# Changing a nanobody's side chains against a GNAT acetyltransferase

Our target is a GNAT family N-acetyltransferase from Pseudomonadota.

Target sequence: MHIALHDKSLEIRLTRAAQQALARRATPLVAEMELLFSCLLRKRVHFGEVLAQSTPVNDRLAVRFRPIMTRHCSVAEGGRTPPSDDFPIANPRPYVPSWLAIDYRRGEWVGTFGYVN

Starting nanobody, numbered sequentially along the chain: QVQLVESGGGLVQPGGSLRLSCAASGFSFSDNSEYQTGWFRQAPGQGLEAVAAIAFFGGYTYYADSVKGRFTISRDNSKNTLYLQMNSLRAEDTAVYYCAAHNLGTSRGGGGLDYWGQGTLVTVSS

Structure prediction before any mutation:
């Protein structure tokens, strides 16, 4: 299924497990696609229930693209998110993902997103 | 199979210039659009520092504050080569410089870099 985000088409890919888990929810799920601007770009999907600044996919799912930045740069493995703030990009369209994949495994939401060349 | 090979290091006086090259093989910058590449350095007795990086999309580049205005990162996709032009060199720029690459598009994401070169020594001394 497809939605528009910053005038770019975003494909939403749900596994059967994710579809079933969404149908059982009392409140909509929000998938936040985070692109961290640091010494290297990093990406993460954060799941929550805050609908502010989100774009509806359906009555059970909304998405948000959030560019964030930090002055802290760690090349060592760790995966921890350093202190960060919103990154107000003048033209966000090149950074908006082309697809978002969502799964539900062992009671946890799992998300990944990517781009098309 | 993936290799990154740096070249262009050497001895230079303060105020001088060097151009580092990083030849990539085993993958192509043209064929995998989510690769990010960059230069990292380690001075004697110091930790690893990110110097400059370039992403495949959106024109995003990163420079450490200590090198802004003096260093320029660039990439030639047809030659599969990353460059670092270093101008107005200072003694504190003395380090082993590494080329590294990370594929943003893999599901394994995370904080680490996937591939590293062997390093090239830059010495800035009178």

All the structures and outcomes here are computed predictions, and none has been measured in an experiment.

## CDR3 and CDR2 along the target's surface

We begin in the nanobody's CDR3 with L113→I, and predicted affinity stays about the same. Leucine rests against the target's L40 and V75. Isoleucine keeps only L40, and the binder's framework L48 also loses V75. Those losses seem to cost little, and the starting sequence remains our working design.

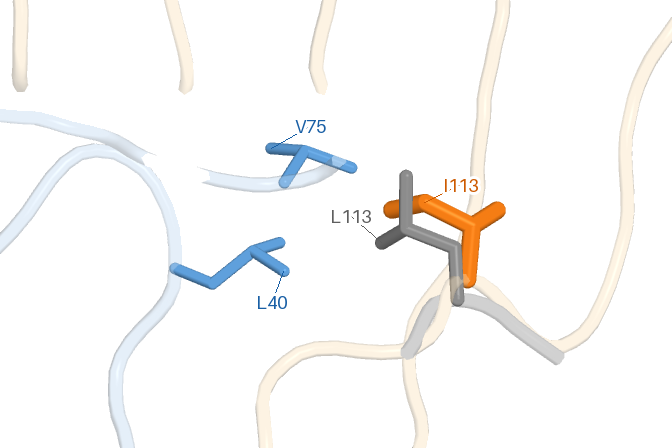
L113→I beside target L40 and V75, with the old side chain in gray, the new one in orange and target residues in blue. Here and below, any dashes link polar atoms that lie close in one sampled model; the text follows the consensus of the predictions, so the two can differ.

Next comes A53→G + G58→I + L104→Y, which ranks about level with the working design. In CDR2, position 53 gives up a faint contact, and position 58 trades a backbone hydrogen bond to target Y95 for packing against Y95 and Y115. In CDR3, the tyrosine keeps target L41 and K43 but exchanges R42 for Y115. Gains and losses may cancel, and we keep none of these changes.

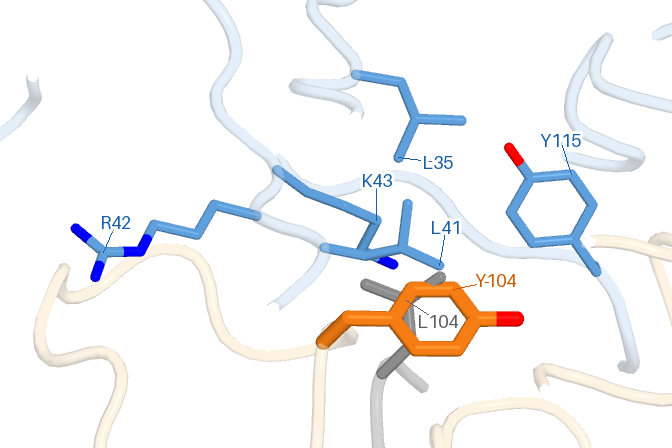
L104→Y among target L35, L41, R42, K43 and Y115.

Back at position 113, L113→A gives a better predicted binder. Alanine only grazes target L40 and V75, but the binder's W116 now reaches V75, and the backbone of its G110 hydrogen-bonds to target R42. Perhaps a small side chain lets the loop settle in a way that leucine and isoleucine do not. This mutant becomes the working design.

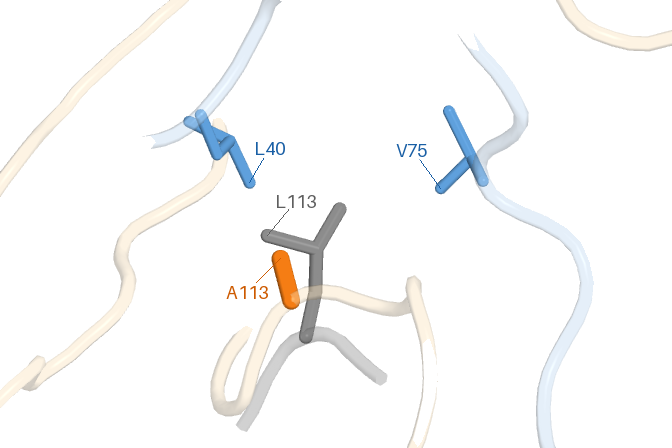
L113→A next to target L40 and V75.

With F56→L + G59→L + G109→D, predicted affinity increases. The old residues had little or no contact with the target. Now, in a shifted pose, L56 lies against target L41 and Y115, and L59 against P94 and Y95. D109 forms a salt bridge with target R80, plus backbone hydrogen bonds with G79 and R80. Both the nonpolar packing and the charge pairing could help, but we cannot divide the credit. We carry all three forward.

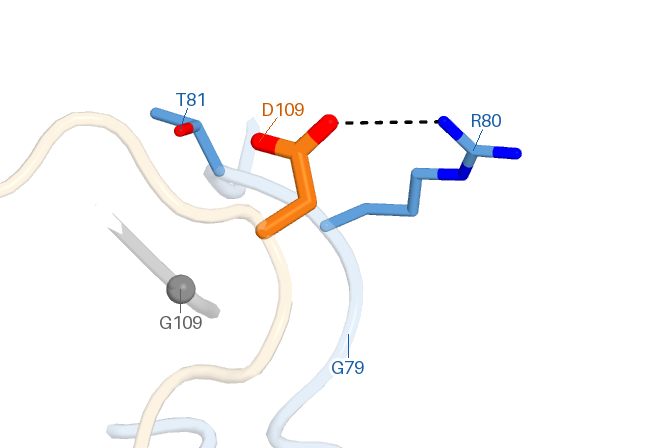
G109→D near target G79, R80 and T81, with the old binder laid onto the new pose.

## Around the target's S38–L40 loop

Removing a hydroxyl from CDR2 with Y60→F leaves the ranking essentially unchanged. The hydrogen bond to the backbone of target S38 disappears, while the ring still sits against F37 and L41. That suggests the bond is dispensable. The working design keeps its tyrosine.

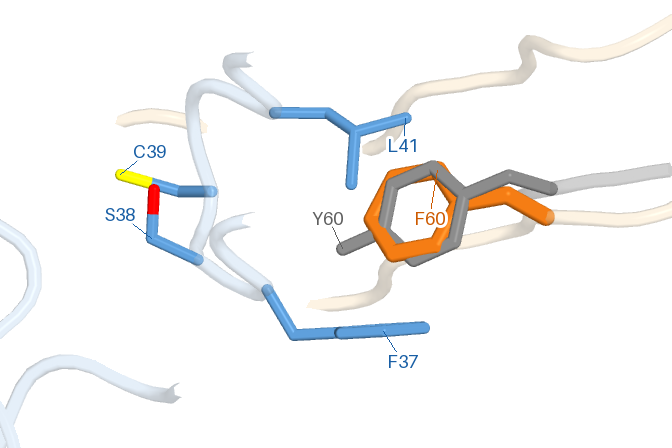
Y60→F beside target F37, S38, C39 and L41.

Now take Q36→Y + G105→S, which ranks far lower. In the working design, Q36 of CDR1 hydrogen-bonds to the backbone of target C39 and L41, while G105 just brushes target K43. The mutant cannot be placed reliably, so its contacts are unknown. A bulky ring may not fit where the glutamine amide meets the backbone, but either change could be responsible.

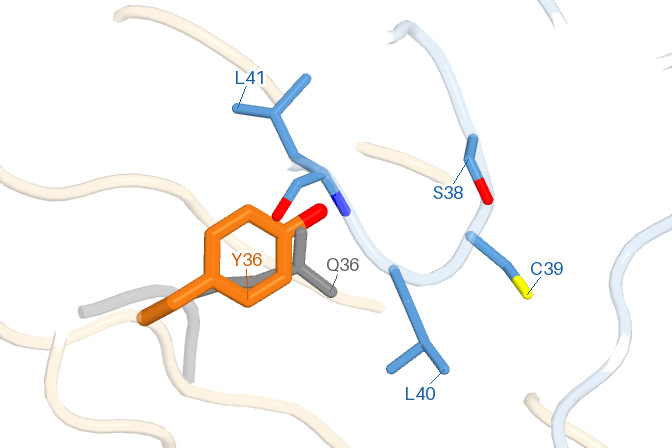
Q36→Y near target S38 through L41, with the mutant laid onto the earlier design's pose.

A53→W, in CDR2, is expected to reduce affinity. Alanine scarcely reaches target C39, whereas tryptophan presses against L40. Some contacts appear elsewhere, but the binder's Q36 and H102 lose hydrogen bonds to the backbone of target C39 and L41, respectively. The large ring probably disturbs its neighbors, so we stay with alanine.

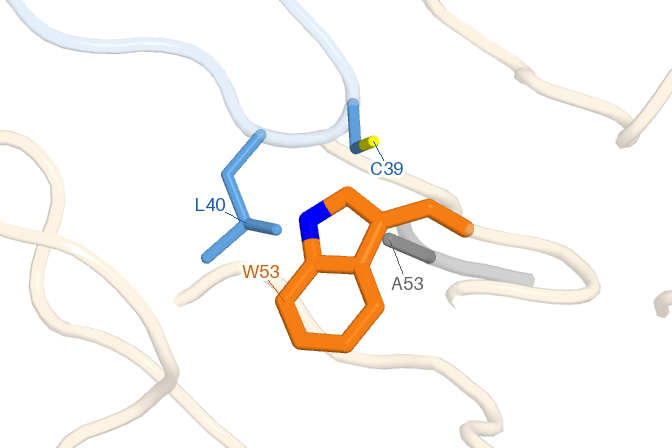
A53→W next to target C39 and L40.

Farther along CDR2, Y62→R makes a poorer predicted binder. Arginine retains the tyrosine's contact with target C39 and even adds a hydrogen bond to the S38 backbone, so the contacts alone do not explain the drop. One possibility is that a neutral aromatic ring suits this spot better than a flexible, charged chain.

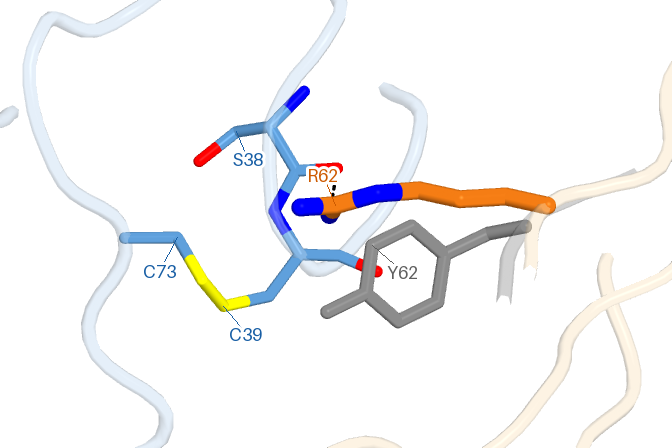
Y62→R with target S38, C39 and C73.

## CDR2 from target C39 across to Y115

When we combine L56→F + Y62→V + G105→N, predicted affinity decreases. The pose shifts: F56 adds target L35 and Y95 to its contacts, V62 meets C73 instead of C39, and N105 reaches W99, G114 and Y115. Meanwhile, the binder's E34 loses its salt bridge to target K43, and its F57 leaves Y115. The new packing apparently fails to make up for what is displaced.

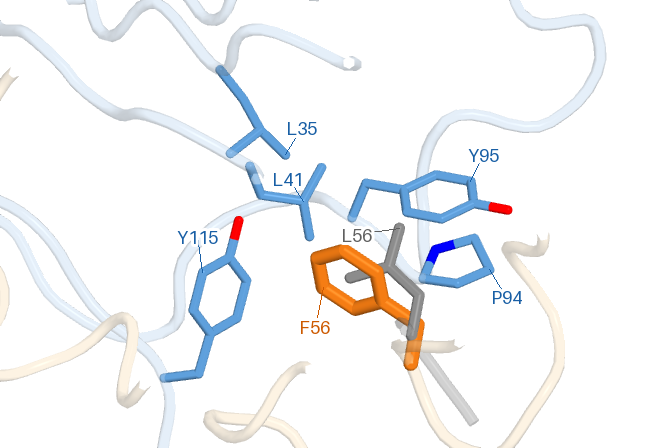
L56→F among target L35, L41, P94, Y95 and Y115, with the old binder laid onto the new pose.

The pair L56→G + Y60→F is a much poorer predicted binder. No dependable pose emerges, so we can reason only from the old contacts. Since Y60→F alone makes little difference, suspicion falls on the glycine, which removes the side chain lying against target L41 and Y115 and may loosen the loop. The two changes could also act together.

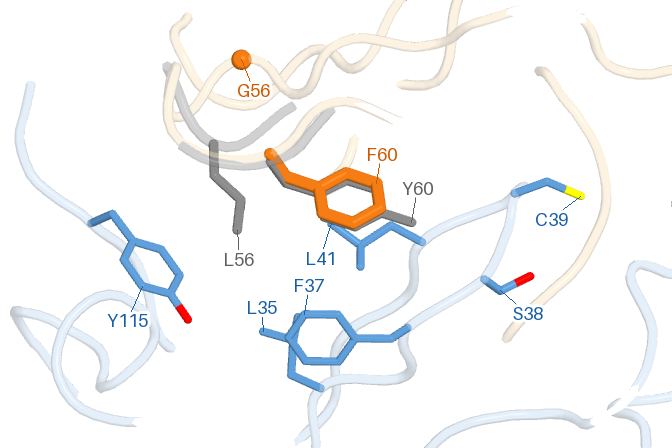
L56→G + Y60→F near target F37, S38, L41 and Y115, with the mutant laid onto the earlier design's pose.

For F57→G + Y60→H, predicted affinity decreases sharply. F57 lies along the target's last residues, Y115, V116 and N117, and glycine holds none of them. H60 keeps target F37 and L41, adds packing with Y95, and hydrogen-bonds there instead of to S38. Losing the phenyl ring at 57 is a plausible cause, although neither change is tried alone.

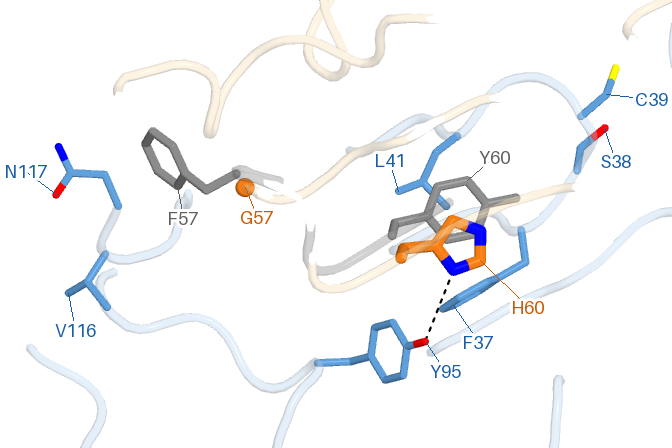
F57→G + Y60→H with target residues including F37, L41, Y95, V116 and N117.

Our next mutant, Y60→F + Y62→D + G105→R, ranks lower than the working design. F60 again keeps its packing without the hydrogen bond, and R105 only skims target K43 and T112. Aspartate at 62 loses target C39, and the binder's L48 loses V75. This fits a preference for the ring at 62, though the arginine may contribute.

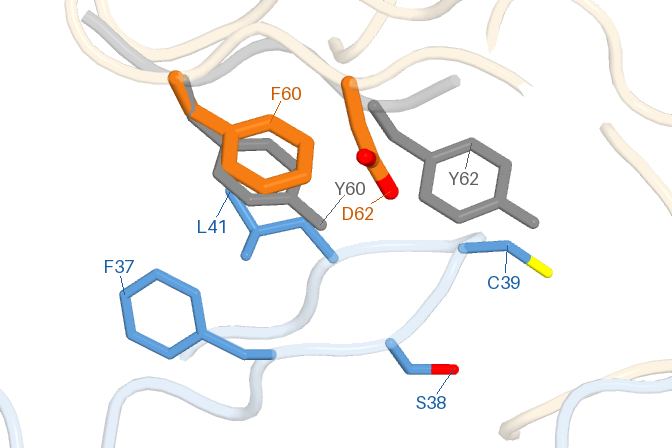
Y60→F + Y62→D beside target F37, S38, C39 and L41.

Then we have L56→D + Y62→N + G112→Q, expected to reduce affinity greatly. Its position on the target is too uncertain to read contacts from. Aspartate puts a charge where leucine met target L41 and Y115, asparagine removes the ring beside C39, and glutamine adds bulk near L40 and R42. Any of these could hurt, and the working design stays as it is.

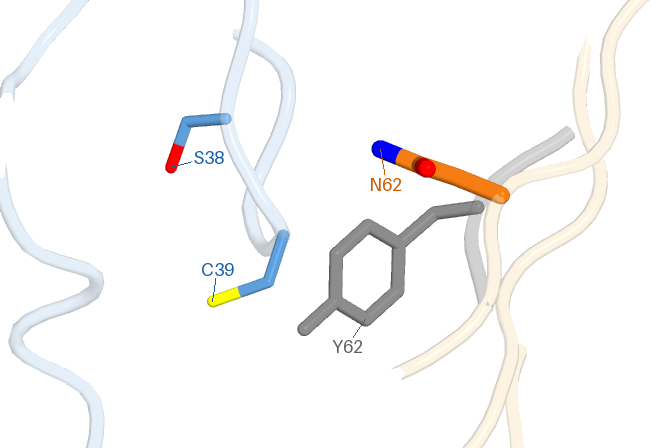
Y62→N near target S38 and C39, with the mutant laid onto the earlier design's pose.

## The target's R42–R44 strand and C-terminal tail

In CDR3, T106→W + S107→G is expected to enhance affinity. Threonine made only glancing contact with target R42. With the pose shifted, tryptophan spreads across target L36, R42, K43, R44, I68, T81 and P82, and its backbone hydrogen-bonds to that of K43. Notice that arginine and lysine have long hydrocarbon stems, against which a broad ring can lie. G107 hardly touches the target, but may help the loop bend into place. Both changes enter the working design.

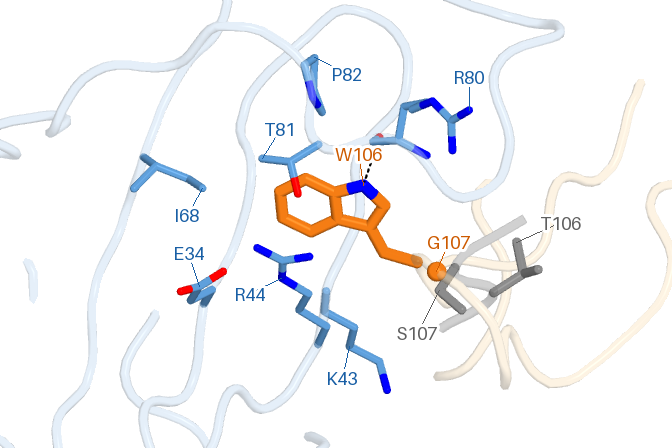
T106→W + S107→G with target residues including K43, R44, I68, T81 and P82.

Adding F57→Y + N103→W has no clear effect on predicted affinity. Tyrosine covers the same target Y115, V116 and N117 as phenylalanine. Position 103 hydrogen-bonds to target R42 through its backbone both before and after, which may be why such a different side chain is tolerated. We carry neither change forward.

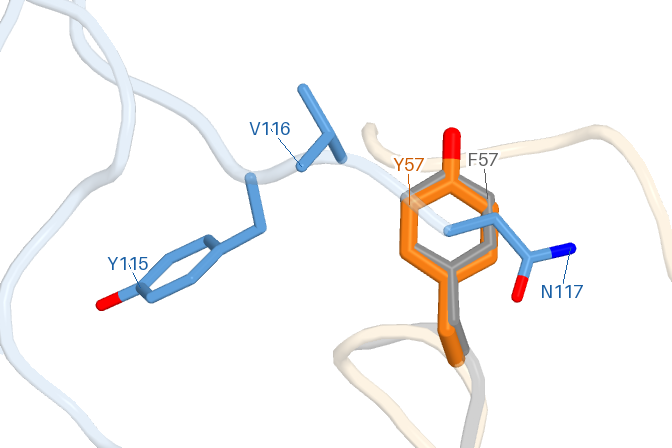
F57→Y beside target Y115, V116 and N117.

With S33→P + W106→L, the design ranks lower. In CDR1, proline loses the serine's slight contact with target K43 and Y115. Leucine at 106 retains only target R42, and the backbone hydrogen bonds from binder positions 105 and 106 disappear. Leucine seems too small to span this surface, though the proline may share the blame. We keep S33 and W106.

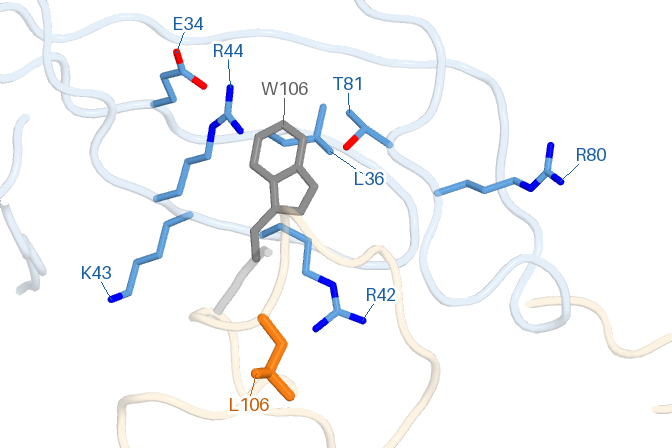
W106→L among target residues including L36, R42, K43, R44 and T81.

## The interface as a whole

The best design overall carries F56→L + G59→L + T106→W + S107→G + G109→D + L113→A. It ranks far higher than the start, and its interface is predicted with moderate confidence.

Its sequence is: QVQLVESGGGLVQPGGSLRLSCAASGFSFSDNSEYQTGWFRQAPGQGLEAVAAIALFGLYTYYADSVKGRFTISRDNSKNTLYLQMNSLRAEDTAVYYCAAHNLGWGRDGGGADYWGQGTLVTVSS

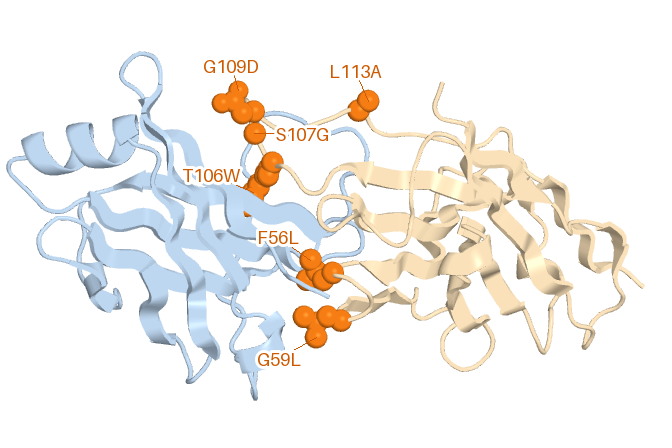
The whole final complex, with the target in pale blue, the binder in pale orange and side chains that differ from the start as orange spheres.

So what does this target want from a binder? The predictions favor nonpolar and aromatic side chains in CDR2: leucine at 56 against target L41 and Y115, leucine at 59 against P94 and Y95, and tyrosine at 62 against C39. Either phenylalanine or tyrosine serves at 57, on the target's tail, and at 60, on its F37 and L41.

In CDR3, they favor tryptophan at 106 across the target's R42–R44 strand, accompanied by glycine at 107, and a small residue at 113. D109 arrives in a favorable group, but its salt bridge is not among the final contacts, so its role is uncertain.

Polar contacts complete the modelled interface. The binder's Q36 hydrogen-bonds to the backbone of target C39 and L41, and the backbone of binder residues 103 to 106 engages target R42 and K43. Binder E34 pairs with target K43, and binder R108 with target E108.

The predictions argue against tryptophan at binder position 53 and arginine at 62. Judging only from combined changes, they also disfavor shorter side chains at 62, glycine or aspartate at 56, glycine at 57, tyrosine at 36 and leucine at 106. Always weigh a new contact against the ones it displaces.